# Reshaping a minibinder against an AsnC/Lrp ligand binding domain

The target was the transcription regulator AsnC/Lrp ligand binding domain-containing protein from Raineyella.

Target sequence: MVGTAEAGATQVAAAQVEAYVLVQTEVGRSEEVTAAIRSIAGVVHADGVTGPYDVIVRAHATDMMALGRLIRAVQEVDGIARTVTCPVMAE

Starting minibinder: STVDDPELFGDFFEQTFLDEKAIDYIVKNSSVRMLKLYLKNYQNYLKTFNSTVAKLEKEDPNIPEDLLKRRDEIIARFKDAIRRFKEQIAAN

Co-folded model of the target and the binder:
């Protein structure tokens, strides 16, 4: 076991899979949806944006099963009309 | 807890990777280089799907037959996408 201070610093799990989630919200609800999404573990950031989508989310997880759970949690936020999930491809 | 449900994992994979309009667009419009990248990634997605559902099935021996049939349908759709990528690469 690594020392307590070093173990704490080195135990942050590296993300193994990542995705962007494009979110359309119900009219007028983008700020509350953005805030709710930001509270979900695994969300790196969420930004309100202009264009055909209202919020763009960057998310990471340790594996695809964890990513699936995270995407489901995003989709269940009240005020979301639809989402599109765009996994980051591996080179 | 509902997060490790095989049905929900299948839904996630199907919705994320098996949109037929997106696959048609990829096959029709991508360079050989990009088709090779999609092929590599889809092969890995299928491998991940197989290993994950195998683990879930081992952990829950009472999975309904309808979910097993759906699993097989998802696998077949992945194989079809992979086949289409390979055929388009070979055609160029």
């Amino acid at each position: 076991m690594v020392g307590t201070a070093e173990a704490g610093a080195t135990q942050v799990a590296a993300a193994q899979v990542e995705a962007y989630v494009l979110v359309q919200t119900e009219v007028g609800r983008s700020e509350e949806v953005t805030a709710a999404i930001r509270s979900i573990a695994g969300v790196v950031h969420a930004d309100g944006v202009t264009g055909p989508y209202d919020v763009i989310v960057r998310a990471h997880a340790t594996d695809m099963m964890a990513l699936g759970r995270l995407i489901r949690a995003v989709q269940e936020v009240d005020g979301i009309a639809r989402t599109v999930t765009c996994p980051v491809m591996a080179e | 807890s509902t997060v490790d449900d095989p049905e929900l994992f299948g839904d996630f994979f199907e919705q994320t990777f098996l949109d037929e309009k997106a696959i048609d667009y990829i096959v029709k419009n991508s360079s050989v280089r990009m088709l090779k990248l999609y092929l590599k990634n889809y092969q890995n997605y299928l491998k991940t799907f197989n290993s994950t559902v195998a683990k879930l099935e081992k952990e829950d021996p009472n999975i309904p037959e309808d979910l097993l049939k759906r699993r097989d349908e998802i696998i077949a759709r992945f194989k079809d996408a992979i086949r289409r990528f390979k055929e388009q690469i070979a055609a160029n």

Every binding outcome here comes from a computed assessment of a predicted structure, not from measurement.

## Helix 1 and the target's strand

The first mutant, D4E/T16V/A22V, gave a large predicted loss against the starting design. In binder helix 1, D4 had touched target M65 and formed a salt bridge with target R69, whereas the longer E4 held neither. V16 kept threonine's contacts with target strand residues T85 and P87, and position 22 in helix 2 stayed out of contact. The lost salt bridge was a plausible cause, though this mutant could not isolate it.

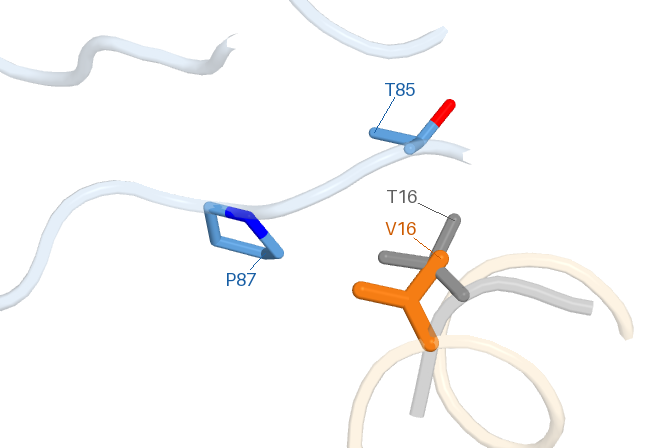
T16V beside target T85 and P87, with the old side chain in gray, the new one in orange and target residues in blue. Here and below, any dashes link polar atoms that lie close in one sampled model; the discussion ignores those that don't recur across predictions.

V3E/F17K/L37R also made the modelled interaction much weaker. Binder V3 had no stable partner, but F17 had rested on target M64 and P87, and L37, in helix 3, on target M89 and E91. The mutant could not be placed reliably on the target. Putting charges at two hydrophobic contacts may have been responsible, since charged groups are costly to remove from water.

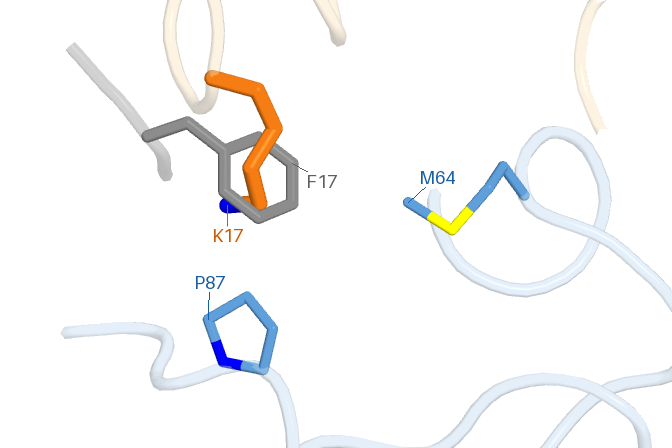
F17K with target M64 and P87.

## Around the contact with the target's helix

D80E left predicted binding about the same, and the starting design remained the current lead. This helix 4 position made no lasting contact with the target as either residue, so lengthening the acid by one carbon presumably had little to act on.

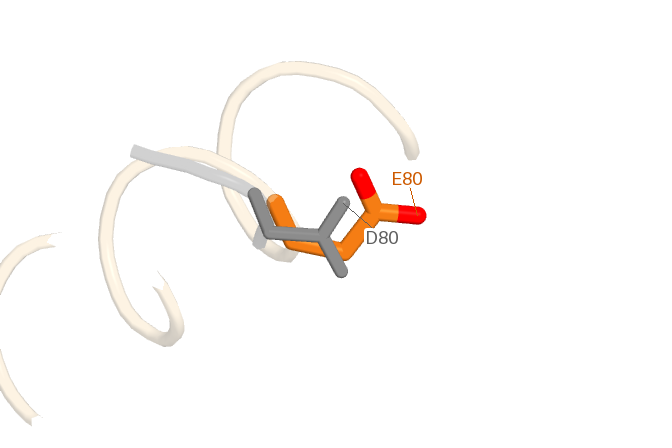
D80E, with no target residue near enough to be drawn.

With T48Y, the modelled interaction was again essentially unchanged, and the mutation was not kept. In binder helix 3, T48 had lain against target M64. Tyrosine preserved that contact and added a hydrogen bond to the backbone of target M65. A new hydrogen bond often just replaces one made with water, which may be why it brought no clear benefit.

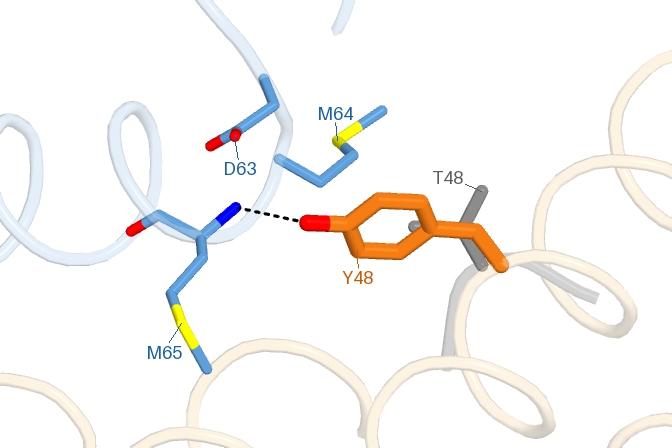
T48Y next to target D63, M64 and M65.

A large predicted loss followed F12L. From binder helix 1, F12 had covered M64, L67, G68 and I71 on the target's helix. Leucine reached only G68 and R72, and binder D4 and L56 lost their packing against target M65. Glycine leaves a shallow hollow on a helix surface, and a broad aromatic ring probably spanned the one at G68 in a way that leucine, though also hydrophobic, could not.

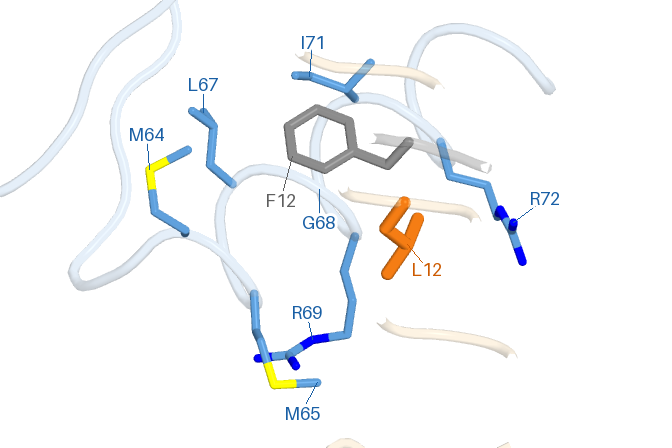
F12L among target M64, L67, G68, I71, R72 and their neighbors.

V3T/L8F/Y45I was predicted to bind far more weakly than the current lead. Binder L8 had leaned on target R72 and binder Y45 on target M64, while V3 had no regular contact. No trustworthy arrangement of the complex emerged. Extra bulk at position 8 or the missing ring at 45 could have spoiled the fit, but their effects could not be separated.

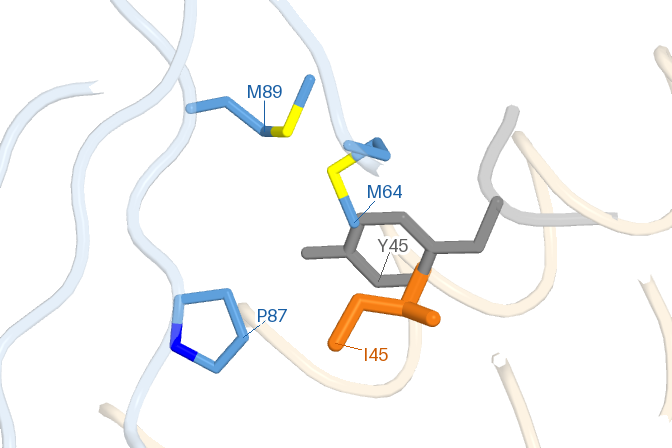
Y45I with target M64, P87 and M89.

## The polar edge at target R72 and Q75

L8E made the modelled interaction stronger and became the current lead. Leucine had offered target R72 only nonpolar contact. Glutamate still lay against the arginine and also formed a salt bridge with it. The gain probably came from giving that positive charge an acidic partner without giving up the packing.

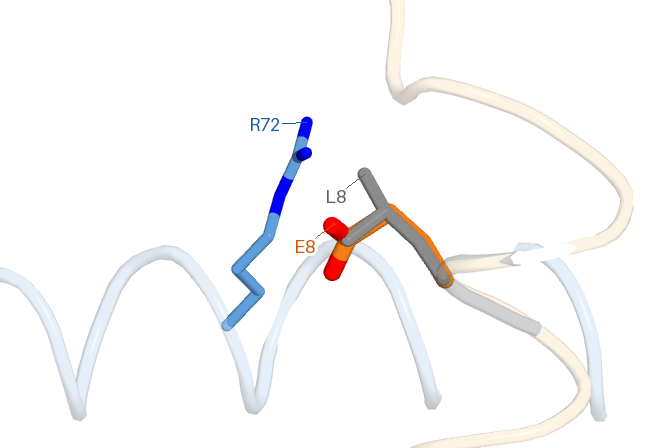
L8E beside target R72.

Against this new lead, E8L/Q15E/R83K produced a large predicted loss. Restoring leucine removed the salt bridge to target R72. Binder Q15 had grazed target Q75, but E15 had no persistent contact, and position 83 in helix 4 had none before or after. Elsewhere, binder F9 came off target M64 while binder T52 met target M65. Undoing the previous gain likely explained part of the loss.

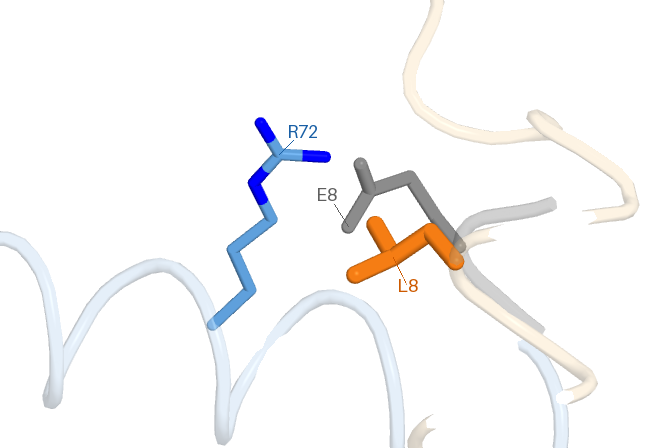
E8L beside target R72.

Q15E alone weakened the modelled interaction, though less severely. Both glutamine and glutamate at this helix 1 position only brushed target Q75, so the contacts did not explain the result. It did suggest that Q15E had contributed to the preceding mutant's loss.

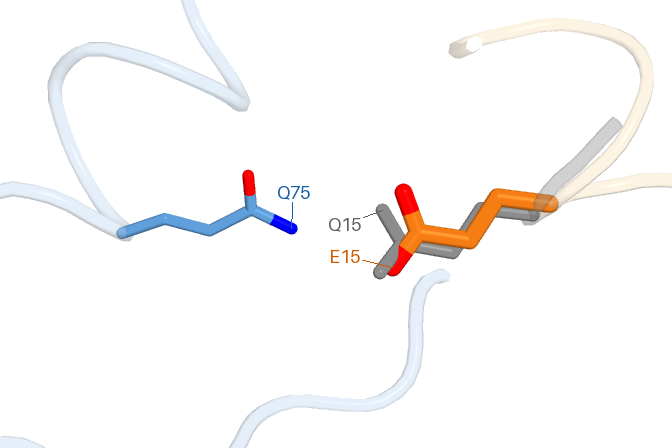
Q15E with target Q75.

For E8L/Q15E/N44G, predicted binding fell sharply, and the L8E design stayed the current lead. The complex was too uncertain for new contacts to be read. The mutant lacked the acid that had paired with target R72 and repeated the unfavorable Q15E. Binder N44 had not engaged the target, but glycine tends to destabilize helices and may have loosened helix 3.

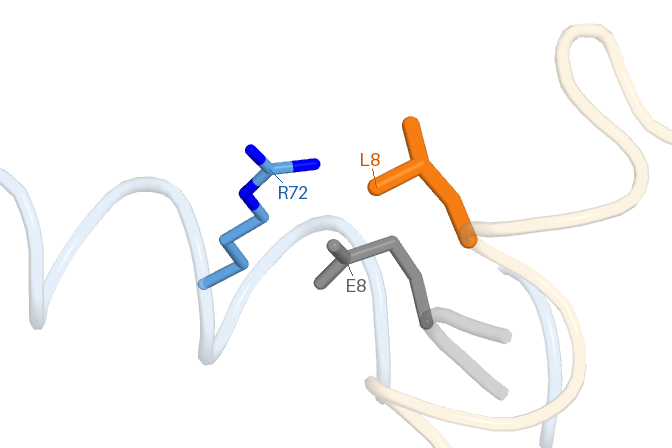
E8L, one of this mutant's three mutations, with target R72.

## Helix 2 and the face of helix 1

A22V made no appreciable difference to predicted binding and was not carried forward. Neither side chain at this helix 2 position engaged the target, although binder T52 picked up a contact with target M65. By inference, the earlier loss with D4E/T16V/A22V owed more to one or both of its helix 1 mutations.

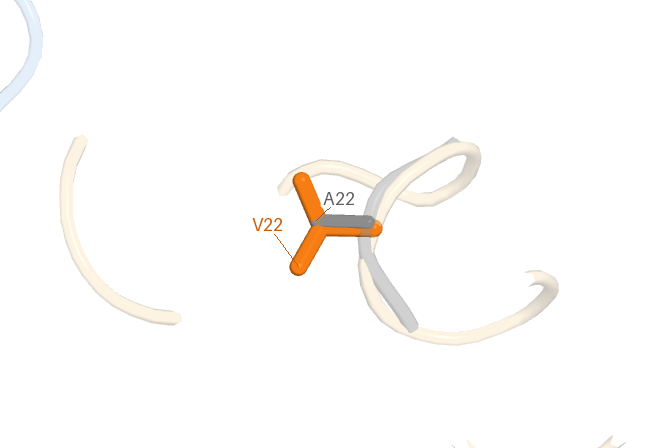
A22V, with no target residue close enough to show.

P6Y/E8L/F13M brought a predicted gain and became the current lead. Binder Y6, like the proline before it, had no stable target contact, and M13 took over phenylalanine's contact with target M64. L8 gave up the salt bridge but lay against target G68, R69 and R72. Two salt bridges appeared nearby, from binder D5 to target R69 and from binder D11 to target R72. Target M65 gained binder T52 as a partner and lost L56.

Replacing a rigid proline or exchanging a ring for flexible methionine may have let helix 1 settle differently, so that other acids served the arginines while leucine packed beside them. No single mutation could be given the credit.

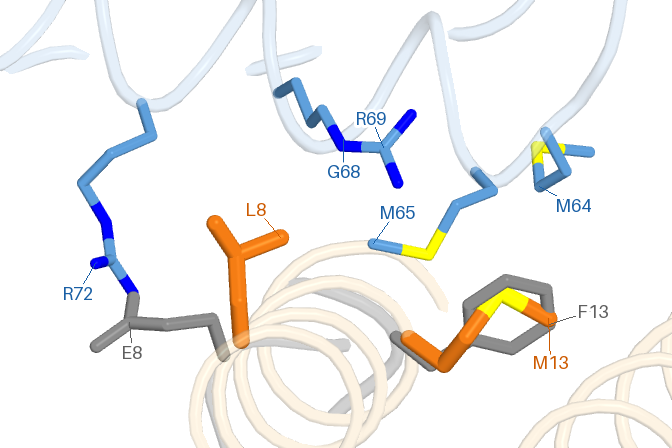
E8L and F13M with target M64, M65, G68, R69 and R72.

The modelled interaction became much weaker with F9W/D11G/N41M. In the current lead, binder F9 sat against target M64 and M65, and D11 paired with target R72. Binder N41 touched target M89 and hydrogen-bonded to the backbone of A90. The mutant had no dependable placement, so crowding by tryptophan and removal of either polar interaction all remained possible causes.

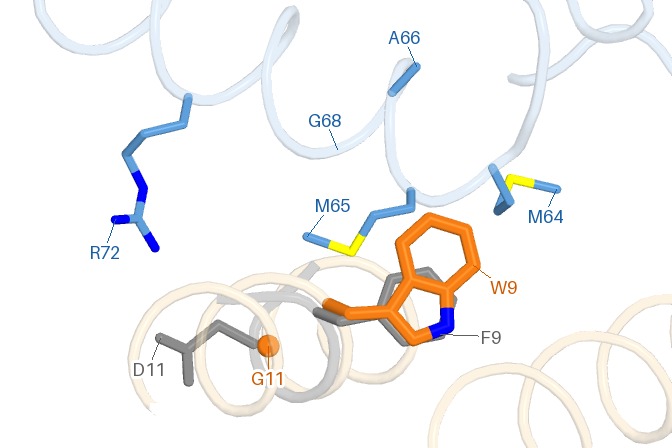
F9W and D11G, with the mutant laid onto the earlier design's pose, near target M64, M65, A66, G68 and R72.

F12N caused a large predicted loss. Where phenylalanine had spanned target M64, L67, G68 and I71, asparagine touched only G68, and binder L8 lost its own contact with that glycine. Both a smaller hydrophobic residue and a smaller polar one had now fared poorly, suggesting that this patch rewarded the ring's size and shape.

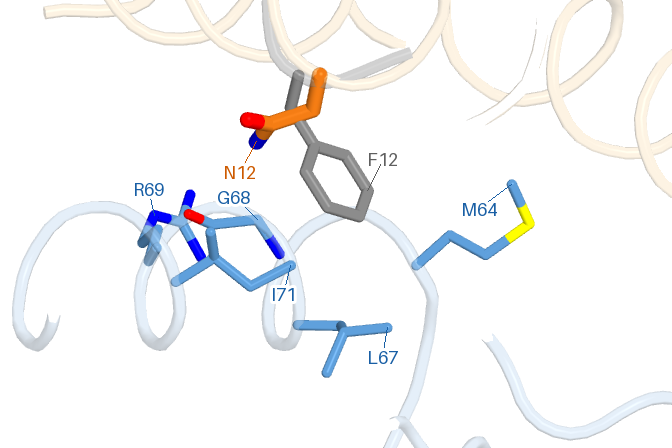
F12N among target M64, L67, G68, R69 and I71.

## The target's C-terminal loop and Q75

N41I left the modelled interaction far weaker than that of the current lead. Isoleucine still packed against target M89, but its hydrocarbon side chain could not replace asparagine's hydrogen bond to the backbone of target A90. The neighboring bond from binder K40 to the backbone of target E91 disappeared too. These bonds probably held the target's terminal loop against helix 3 in a way that packing alone did not.

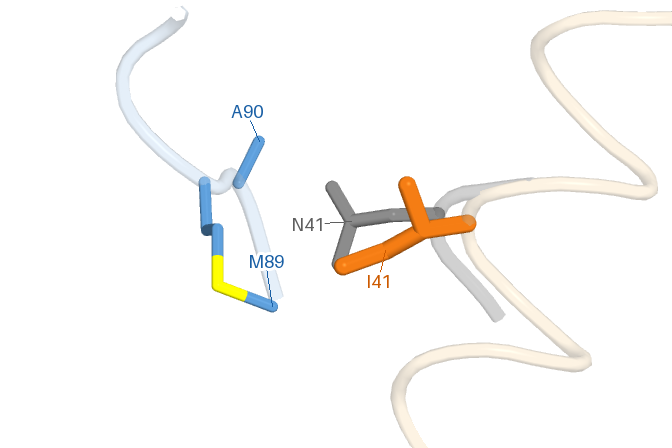
N41I beside target M89 and A90.

Predicted binding held roughly level with Q15D, which was not adopted. In the current lead, binder Q15 formed a hydrogen bond with target Q75, whereas aspartate found no steady partner, so that bond appeared dispensable. Q15E had been harmful in an earlier lead, and the contacts did not reveal whether side-chain length or the surrounding sequence made the difference.

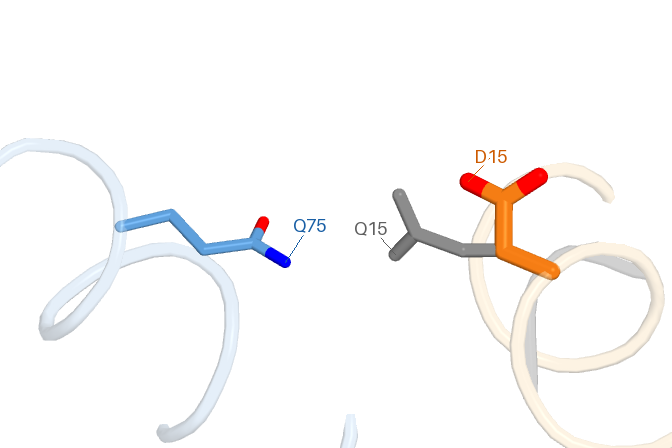
Q15D with target Q75.

## The hydrophobic patch around target M64

F12K/M13I/T48I led to a large predicted loss. Binder K12 kept target G68 and I71 and hydrogen-bonded to Q75, but no longer reached M64 or L67. I13 still touched target M64, and I48 extended from M64 to target V17 and D63. Elsewhere, binder F17 gained target L67, while binder F49 packed against target M64 and T52 bonded to its backbone.

These additions came with the loss of binder D11's salt bridge to target R72 and binder Q15's bond to target Q75. Given the two single mutants at position 12, removal of the ring was the likeliest cause, although the isoleucines may have contributed.

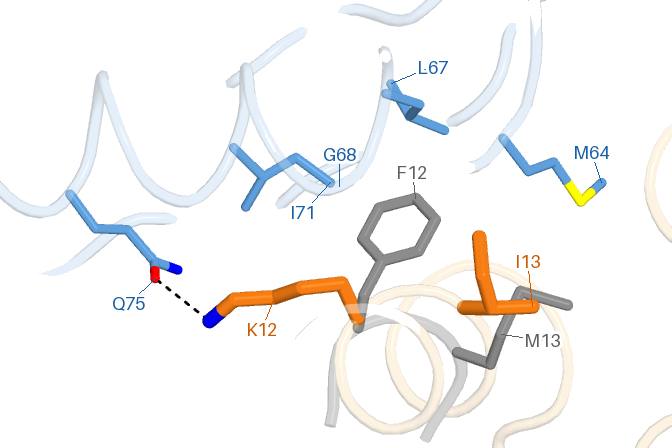
F12K and M13I with target M64, L67, G68, I71 and Q75.

F17K on its own greatly weakened the modelled interaction. Phenylalanine had packed against target M64 and P87, which lysine only skimmed. Binder Q15 also lost its bond to target Q75, and binder T52 its contact with target M65. A flexible, charged chain seemed a poor substitute for a ring on this nonpolar surface, and it may explain much of the earlier loss with V3E/F17K/L37R.

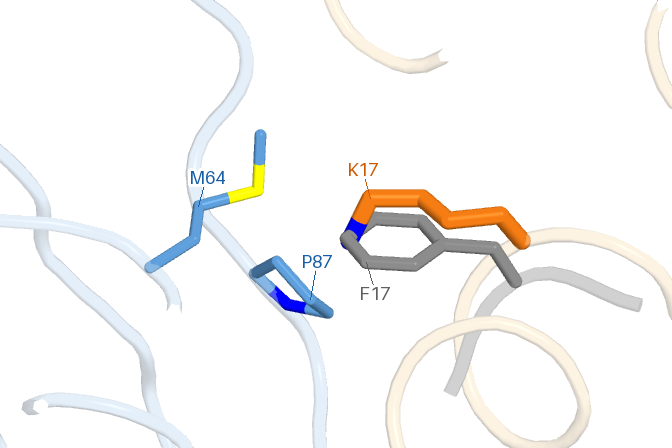
The single mutation F17K with target M64 and P87.

## The whole interface

The best design was the lead produced by P6Y/E8L/F13M. Because position 8 had returned to leucine, it differed from the start only by P6Y/F13M, yet its modelled interaction was much stronger and its interface was predicted with confidence.

Final minibinder: STVDDYELFGDFMEQTFLDEKAIDYIVKNSSVRMLKLYLKNYQNYLKTFNSTVAKLEKEDPNIPEDLLKRRDEIIARFKDAIRRFKEQIAAN

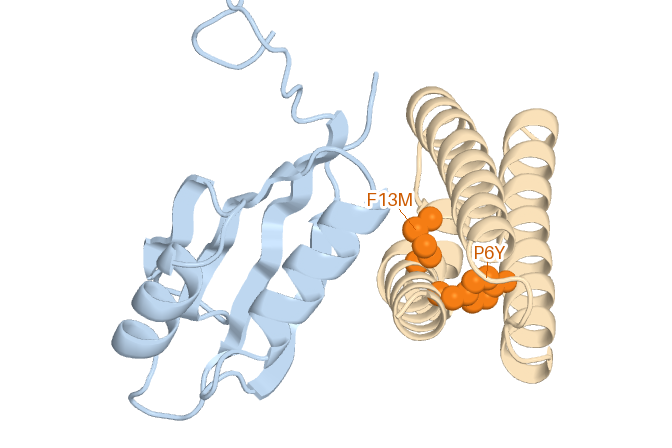
The final complex, with the target in pale blue, the binder in pale orange and the side chains that differ from the start as orange spheres.

The predictions favored a binder that covered the target's nonpolar surface with large hydrophobic side chains. The clearest cases were binder F12, over target M64, L67, G68 and I71, and binder F17, against target M64 and P87. Binder F9, M13, Y45, T48 and T52 completed the packing around target M64 and M65, though their individual needs were less well established. Y6 and M13 were supported only as a pair.

At the borders of this patch, the predictions favored acidic partners for target R69 and R72, supplied in the final design by D5 and D11 on either side of L8. At the target's terminal loop, they favored a side chain able to hydrogen-bond to the backbone, as binder N41 did alongside K40, with L37 and Y38 against target M89.

The changes to avoid were shrinking F12 or making it polar, putting lysine in place of F17, and trading the amide of N41 for a hydrophobic group. Conservative mutations away from the interface offered no predicted benefit, and extra contacts elsewhere did not rescue a mutant that had lost the ring at position 12.